Designing a nanobody against a bacterial chorismate mutase

An aspartate near the end of a helix stands out on this face of bacterial chorismate mutase, with basic, aromatic and small polar side chains of the starting nanobody gathered around it. The structures described here are computer predictions, and the effect of each edit is inferred from them, not measured.

Target sequence: MLNLDDVRKSIDEIDSNLIQLLAKRYSICREVAHYKKTNGIPMMQPNRVEEVKGRCARMAEEQSLSGDFARQLYTLIINEACRIEDVIIDGE

Starting nanobody: QVQLVESGGSLVQPGGSLRLSCAASGRISRTSVSGWFRQAPGKEREFVAAISKYTGDTNYADSAKGRFTLSRDNTKNTVYLQMNSLKPDDTAVYYCAAKRNVLLTLTLESADYWGQGTQVTVSS

Predicted complex (target, then binder):
């Protein structure tokens, strides 16, 4: 028997984990931004960006998720990563 | 601080074309999404188009779709609004706007920075 309250609690736990993983991902992006700033490396890495989107779309499809959805999701995730790096490299 | 400077506003005939420019300077890391609004005489300022600095993805108001194209030159930190098939209803002051967050939806409330505006007049 499906219990809606139990399902909601499970989803809440998953959402907490999703946010924690995003925060960890952006923490690494901050470390990368400091390295790029120190070494004069451009923030934008277009080939790497497309590689990540493609790989994540394929991983999503392997899990029976929409590849197009995954590409759009990672477009937003990567856009925020770029903003975070841009701010650090710009000297904020 | 971010300074936005529009240029290219002019008088054109119906059916004509015009290209507006918005150059950003200062803390350009704070212009993750940039775009255009317009305000016709006696009307509210309304959204026209927005573009992402990082992906080039665009969002257009219904009134702009098919006629206007927004593009960005990242080396110059400049966005361009190419306006084709202009109509008298397009007559307005066009304002450049930008915001810090990466969400493509650009609204009057979410815009962090504004230009002074450039006049576009479409008249025979």
């Amino acid at each position: 028997m499906l219990n809606l309250d139990d399902v909601r609690k499970s989803i809440d736990e998953i959402d907490s984990n999703l946010i924690q993983l995003l925060a960890k991902r952006y923490s690494i992006c901050r470390e990368v931004a400091h390295y790029k700033k120190t070494n004069g490396i451009p923030m934008m890495q277009p080939n790497r960006v497309e590689e990540v989107k493609g790989r994540c779309a394929r991983m999503a499809e392997e899990q029976s998720l929409s590849g197009d959805f995954a590409r759009q999701l990672y477009t937003l995730i990567i856009n925020e990563a770029c903003r975070i790096e841009d701010v650090i490299i710009d000297g904020e | 601080q971010v300074q936005l400077v529009e240029s290219g506003g002019s008088l054109v005939q119906p059916g004509g074309s015009l290209r507006l420019s918005c150059a950003a300077s200062g803390r350009i890391s704070r212009t993750s999404v940039s775009g255009w609004f317009r305000q016709a005489p006696g009307k509210e300022r309304e959204f026209v188009a927005a573009i992402s600095k990082y992906t080039g993805d665009t969002n257009y108001a219904d009134s702009a779709k098919g006629r206007f194209t927004l593009s960005r030159d990242n080396t110059k930190n400049t966005v361009y609004l190419q306006m084709n098939s202009l109509k008298p209803d397009d007559t307005a002051v066009y304002y450049c706007a930008a915001k810090r967050n990466v969400l493509l939806t650009l609204t009057l409330e979410s815009a962090d920075y504004w230009g002074q505006g450039t006049q576009v007049t479409v008249s025979s």

Residues are numbered sequentially along each chain, not by an antibody scheme. That aspartate is the target's Asp86, which forms a salt bridge with the binder's Lys53. Edits always name binder residues, and each variant is compared with the current lead, initially the starting nanobody.

1. Problem: What does p.Arg27Gln/p.Val102Lys, in CDR1 and CDR3, do? Solution: Predicted binding is far weaker, and no reliable pose emerges. Gln27 cannot reproduce arginine's salt bridge to the target's Asp90, while Lys102 brings positive charge to where valine lay against the target's Arg83. Either could be responsible.

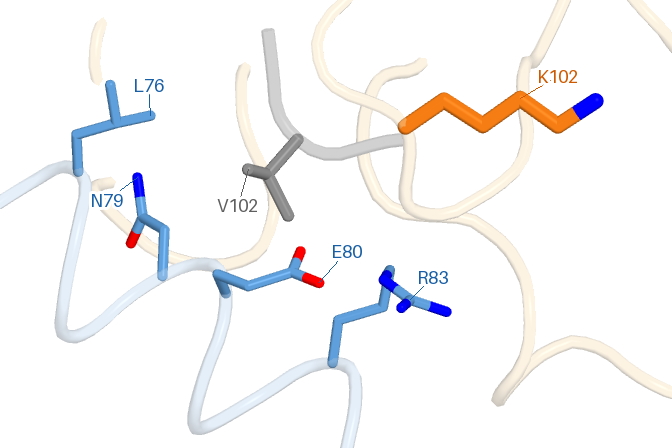
Close-up of p.Val102Lys overlaid on the lead's pose near Asn79, Glu80 and Arg83, with the old side chain gray, the new one orange and target residues blue. Each close-up shows one of several predicted models, with close polar atoms joined by dashes; the discussion ignores those that don't recur across predictions.

2. Problem: How does p.Tyr54Lys in CDR2 fare? Solution: It is strongly disfavored by the calculation, and the docking becomes uncertain. Tyr54 rests against the target's Met43, Met44, Cys82 and Arg83 and hydrogen-bonds to Asp86. A flexible, charged chain probably cannot replace that broad ring.

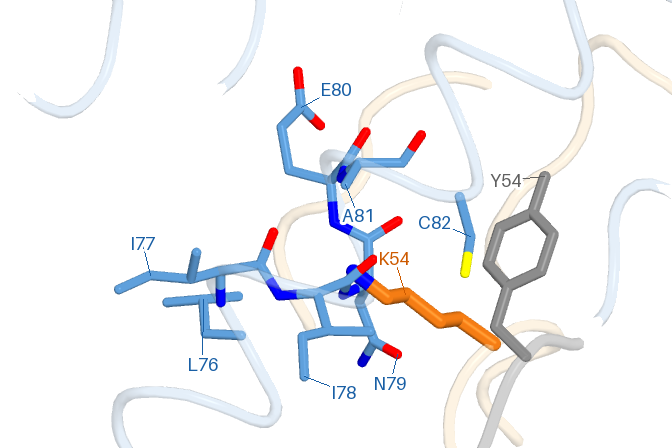
p.Tyr54Lys overlaid on the lead's pose, with target residues including Asn79 and Cys82.

3. Problem: What follows from p.Thr55Ile in CDR2? Solution: Predicted affinity hardly moves, so the lead stays. Threonine only grazes the target, whereas isoleucine meets its Val49, Thr75, Ile78 and Asn79, with a backbone hydrogen bond to Asn79. Added contact alone appears insufficient here.

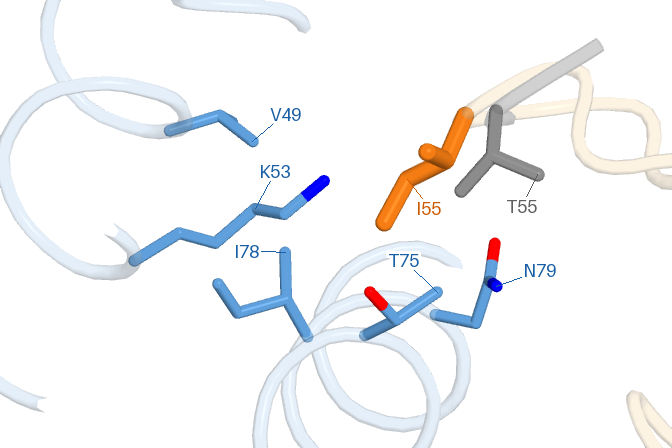
p.Thr55Ile with target Val49, Thr75, Ile78 and Asn79.

4. Problem: And p.Thr55Gln, at the same position? Solution: This edit is predicted to boost binding greatly and becomes the current lead. Glutamine covers the same patch as isoleucine, but hydrogen-bonds to the target's Lys53, Asn79 and Thr75 backbone. The binder's Asp57 also bonds to Asn79, as it did beside isoleucine, so glutamine's own amide is the likelier explanation.

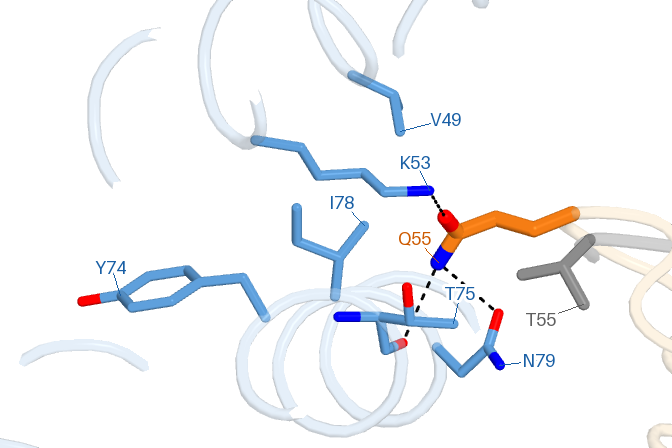
p.Thr55Gln with target Val49, Lys53, Thr75 and Asn79.

5. Problem: What comes of p.Ser32Ala/p.Val102Tyr, in CDR1 and CDR3? Solution: The variant is expected to be a weaker binder and is dropped. Position 32 loses its faint touch on the target's Arg83, and Tyr102 adds a hydrogen bond to Glu80. Meanwhile, the binder's Gln55 loses some packing and Asp57 its bond to the target's Asn79, suggesting that CDR2 is disturbed.

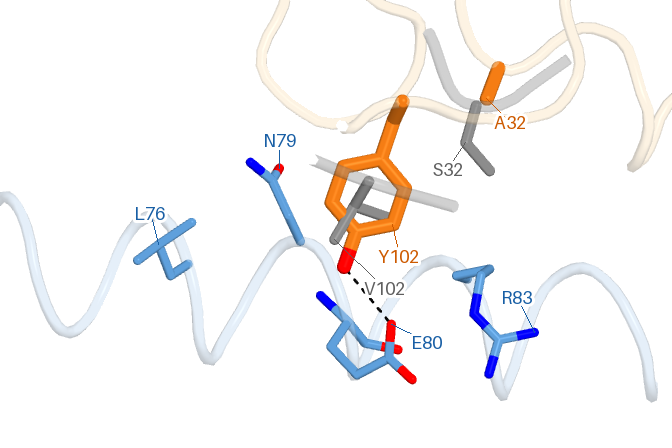
p.Ser32Ala/p.Val102Tyr with target Leu76, Asn79, Glu80 and Arg83.

6. Problem: Where does p.Tyr54Leu in CDR2 leave the design? Solution: Predicted affinity falls sharply, with no dependable pose. Leucine is hydrophobic but lacks both the flat ring and the hydroxyl that can bond to the target's Asp86. Lysine lacks them too, so either feature may matter.

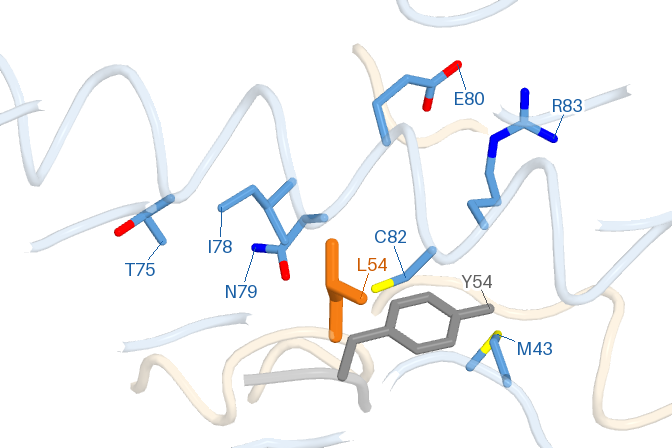
p.Tyr54Leu overlaid on the lead's pose, with target Met43, Cys82 and Arg83.

7. Problem: What does p.Val102Tyr in CDR3 do alone? Solution: It is predicted to diminish binding severely, and the nanobody cannot be placed with confidence. Valine lies against the target's Asn79, Glu80 and Arg83, where a ring may be too bulky. The contacts do not explain why the penalty is milder with Ala32.

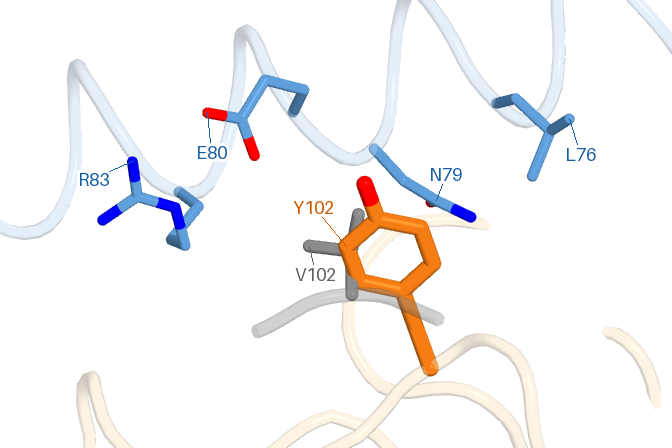
p.Val102Tyr with target Asn79, Glu80 and Arg83.

8. Problem: How is p.Asp57Tyr in CDR2 received? Solution: Predicted binding is much weaker. Tyrosine still touches the target's Thr75 but trades the hydrogen bond to Asn79 for one to the target's Lys53. The binder's Gln55 loses packing and its Arg27 loses the salt bridge to the target's Asp90, so the ring may unsettle the wider interface.

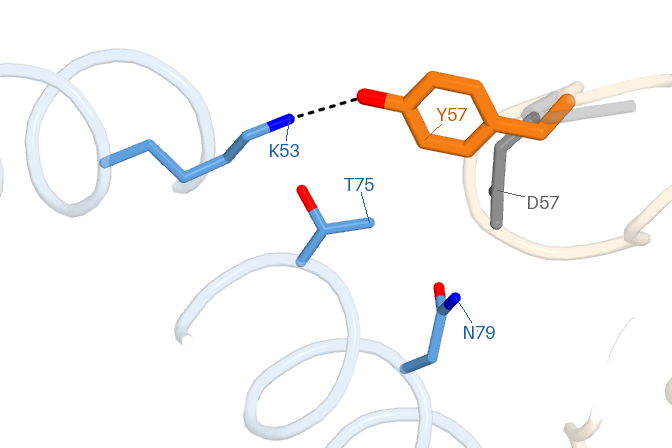
p.Asp57Tyr with target Lys53, Thr75 and Asn79.

9. Problem: What about p.Asp57Glu? Solution: The calculation favors it, making it the current lead. Glutamate touches the target's Thr75 and hydrogen-bonds to Asn79 just as aspartate does, so the contacts do not explain the gain. Its extra methylene may allow a more relaxed geometry.

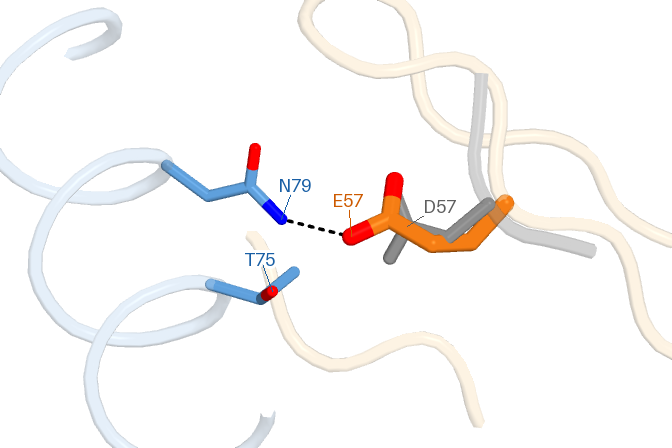
p.Asp57Glu with target Thr75 and Asn79.

10. Problem: What results from p.Gln55Thr/p.Thr107Ser, in CDR2 and CDR3? Solution: A far weaker binder is expected. Threonine gives up glutamine's hydrogen bonds, and the binder's Glu57 loses the target's Thr75 and Asn79. Position 107 makes no consistent contact either way. This points to position 55, in line with variant 4, although Ser107 is not tested alone.

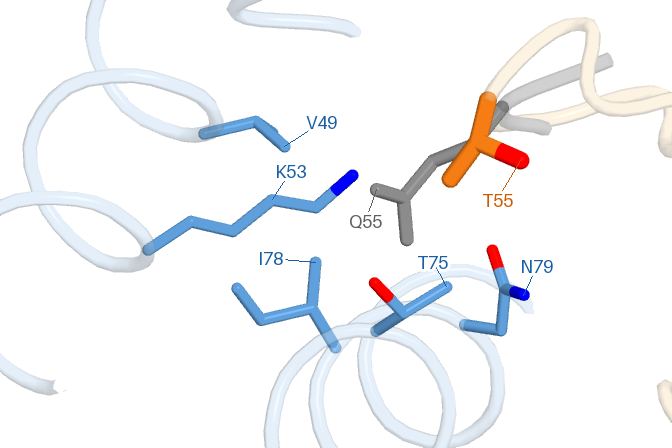
p.Gln55Thr with target Lys53, Thr75 and Asn79.

11. Problem: How does p.Glu57Asn/p.Val102Phe, in CDR2 and CDR3, compare? Solution: Predicted affinity drops steeply, and no trustworthy pose is found. The variant removes an acid beside the target's Asn79 and again puts a ring at binder position 102. Variant 7 makes the ring a suspect, but the effects cannot be separated.

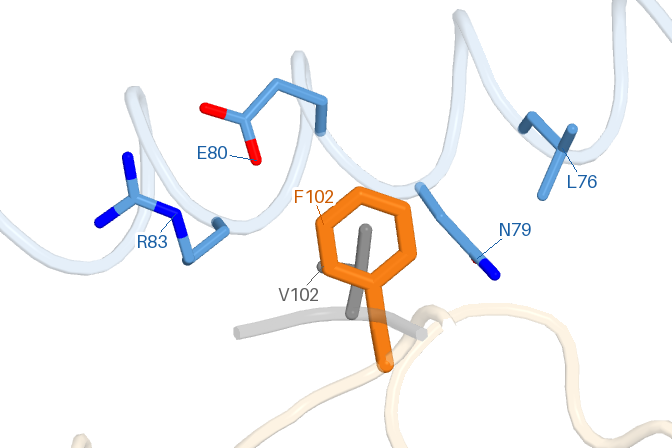
p.Val102Phe with target Asn79, Glu80 and Arg83.

12. Problem: What happens with p.Gln55Ile in CDR2? Solution: The calculation disfavors it heavily. Isoleucine lies against the target's Thr75, Ile78 and Asn79, but its side chain cannot hydrogen-bond, and the binder's Glu57 also loses its bond to Asn79. Matching threonine in variant 3 evidently leaves it well short of glutamine.

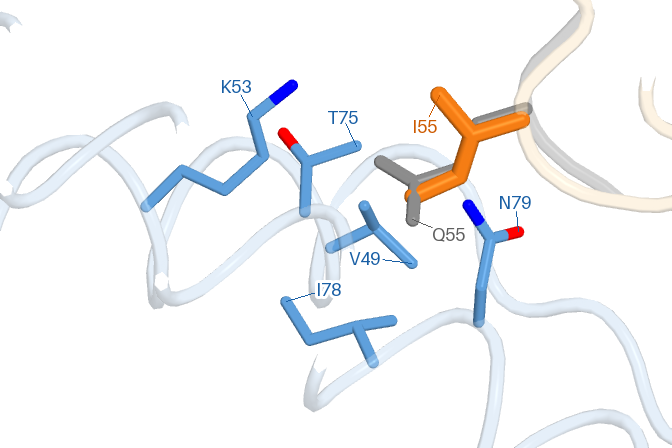
p.Gln55Ile with target Thr75, Ile78 and Asn79.

13. Problem: What is the effect of p.Arg100Ser in CDR3? Solution: Predicted binding is essentially unchanged, and arginine stays. Arg100 has a salt bridge to the target's Glu92 in the starting design, but in the current lead it merely brushes Arg83, as serine does. There seems little to lose.

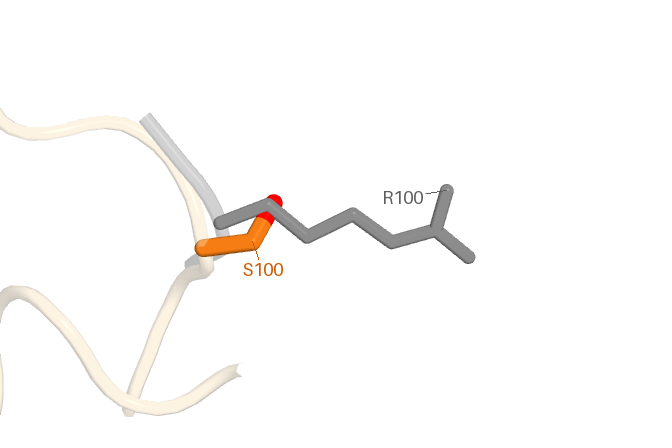
Close-up of p.Arg100Ser, with no target residue near enough to be drawn.

14. Problem: What does p.Ser52His in CDR2 bring? Solution: A large loss of binding is predicted. Both side chains make only glancing contact with the target's Asn79, so the contacts offer no explanation. The larger histidine might distort the loop carrying the binder's Tyr54 and Gln55.

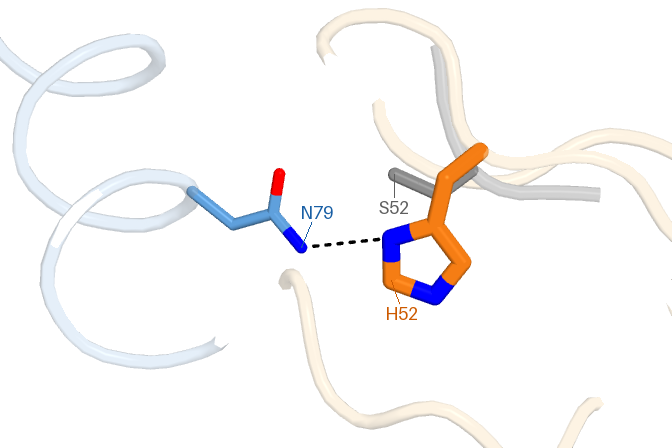
p.Ser52His with target Asn79.

15. Problem: How does p.Ser29Lys in CDR1 turn out? Solution: The calculation shows no clear preference, and the lead stands. Lysine gains a salt bridge to the target's Asp86, and the binder's Arg30 gains one to Asp90. However, serine's hydrogen bonds to the target's Asp90 and Glu92 disappear, perhaps cancelling the benefit.

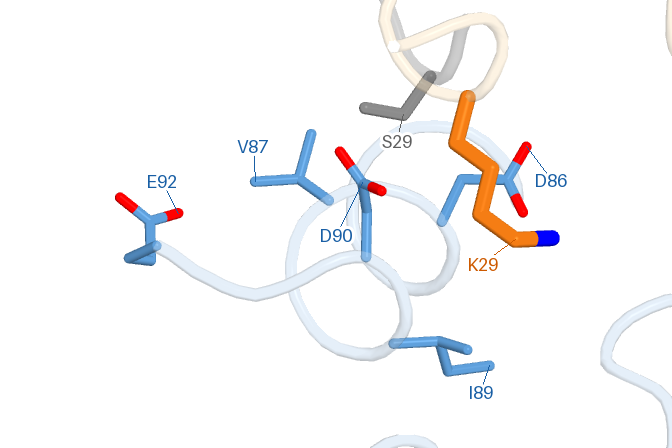
p.Ser29Lys with target Asp86, Asp90 and Glu92.

16. Problem: What comes of p.Ser29Arg/p.Ser52Asn, in CDR1 and CDR2? Solution: Predicted affinity rises, and this becomes the current lead. Arg29 pairs with the target's Asp86, as lysine did, and also lies against Ile89. The binder's Arg30 pairs with the target's Asp90 and hydrogen-bonds to the Gly91 backbone. Asn52 stays at the fringe of the target's Asn79. The new contacts are in CDR1, but neither edit is isolated.

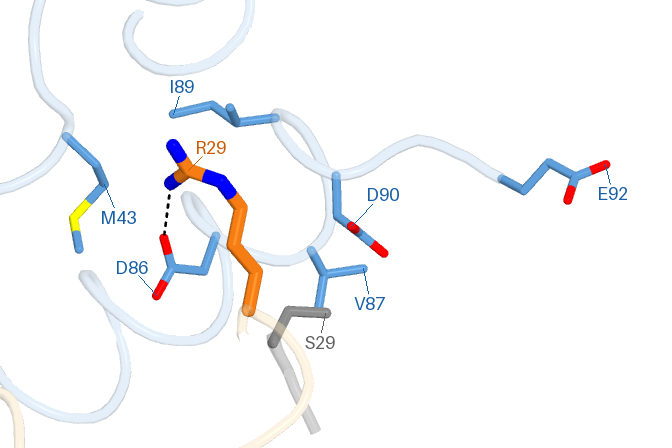
p.Ser29Arg with target Asp86, Ile89 and Asp90.

17. Problem: What does p.Asn52Ala in CDR2 do? Solution: Predicted binding stays about level, so asparagine is retained. Both residues scarcely reach the target's Asn79. The amide thus appears dispensable, which supports, without proving, a role for the binder's Arg29 in the preceding gain.

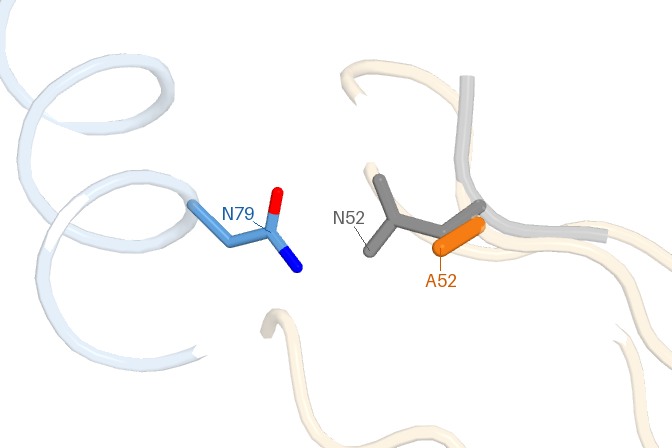
p.Asn52Ala with target Asn79.

The best design overall is variant 16, carrying p.Ser29Arg/p.Ser52Asn/p.Thr55Gln/p.Asp57Glu. Its modelled interface is confident, and its predicted binding is far stronger than that of the starting nanobody.

Final nanobody: QVQLVESGGSLVQPGGSLRLSCAASGRIRRTSVSGWFRQAPGKEREFVAAINKYQGETNYADSAKGRFTLSRDNTKNTVYLQMNSLKPDDTAVYYCAAKRNVLLTLTLESADYWGQGTQVTVSS

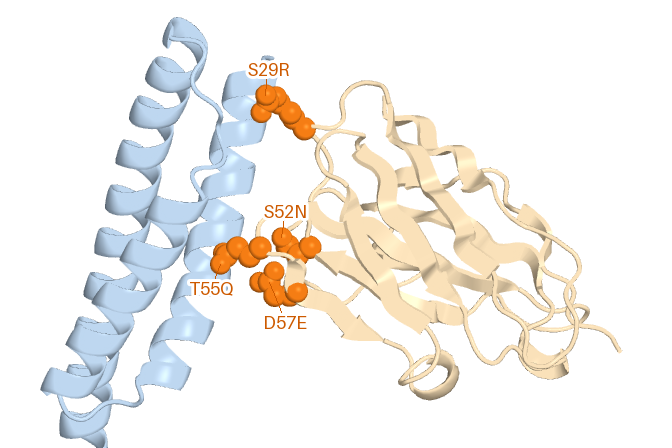
The whole final complex, with the target pale blue, the binder pale orange and the side chains that differ from the start as orange spheres.

What, then, does this target want? The predictions favor an interface centered on CDR2. Tyrosine at binder position 54 covers the patch around the target's Met43 and Cys82 and bonds to Asp86. Glutamine at 55 supplies hydrogen bonds to the target's Lys53, Thr75 and Asn79, and an acid at 57, preferably glutamate, also engages Asn79. The acidic stretch around the target's Asp86 and Asp90 is met by arginines at binder positions 27, 29 and 30 and lysine at 53, though their individual contributions remain uncertain. A compact valine suits binder position 102, serine, asparagine or alanine fits at 52, and 100 tolerates serine.

The predictions argue against lysine or leucine at binder position 54, threonine or isoleucine at 55, and bulky rings at 52, 57 or 102.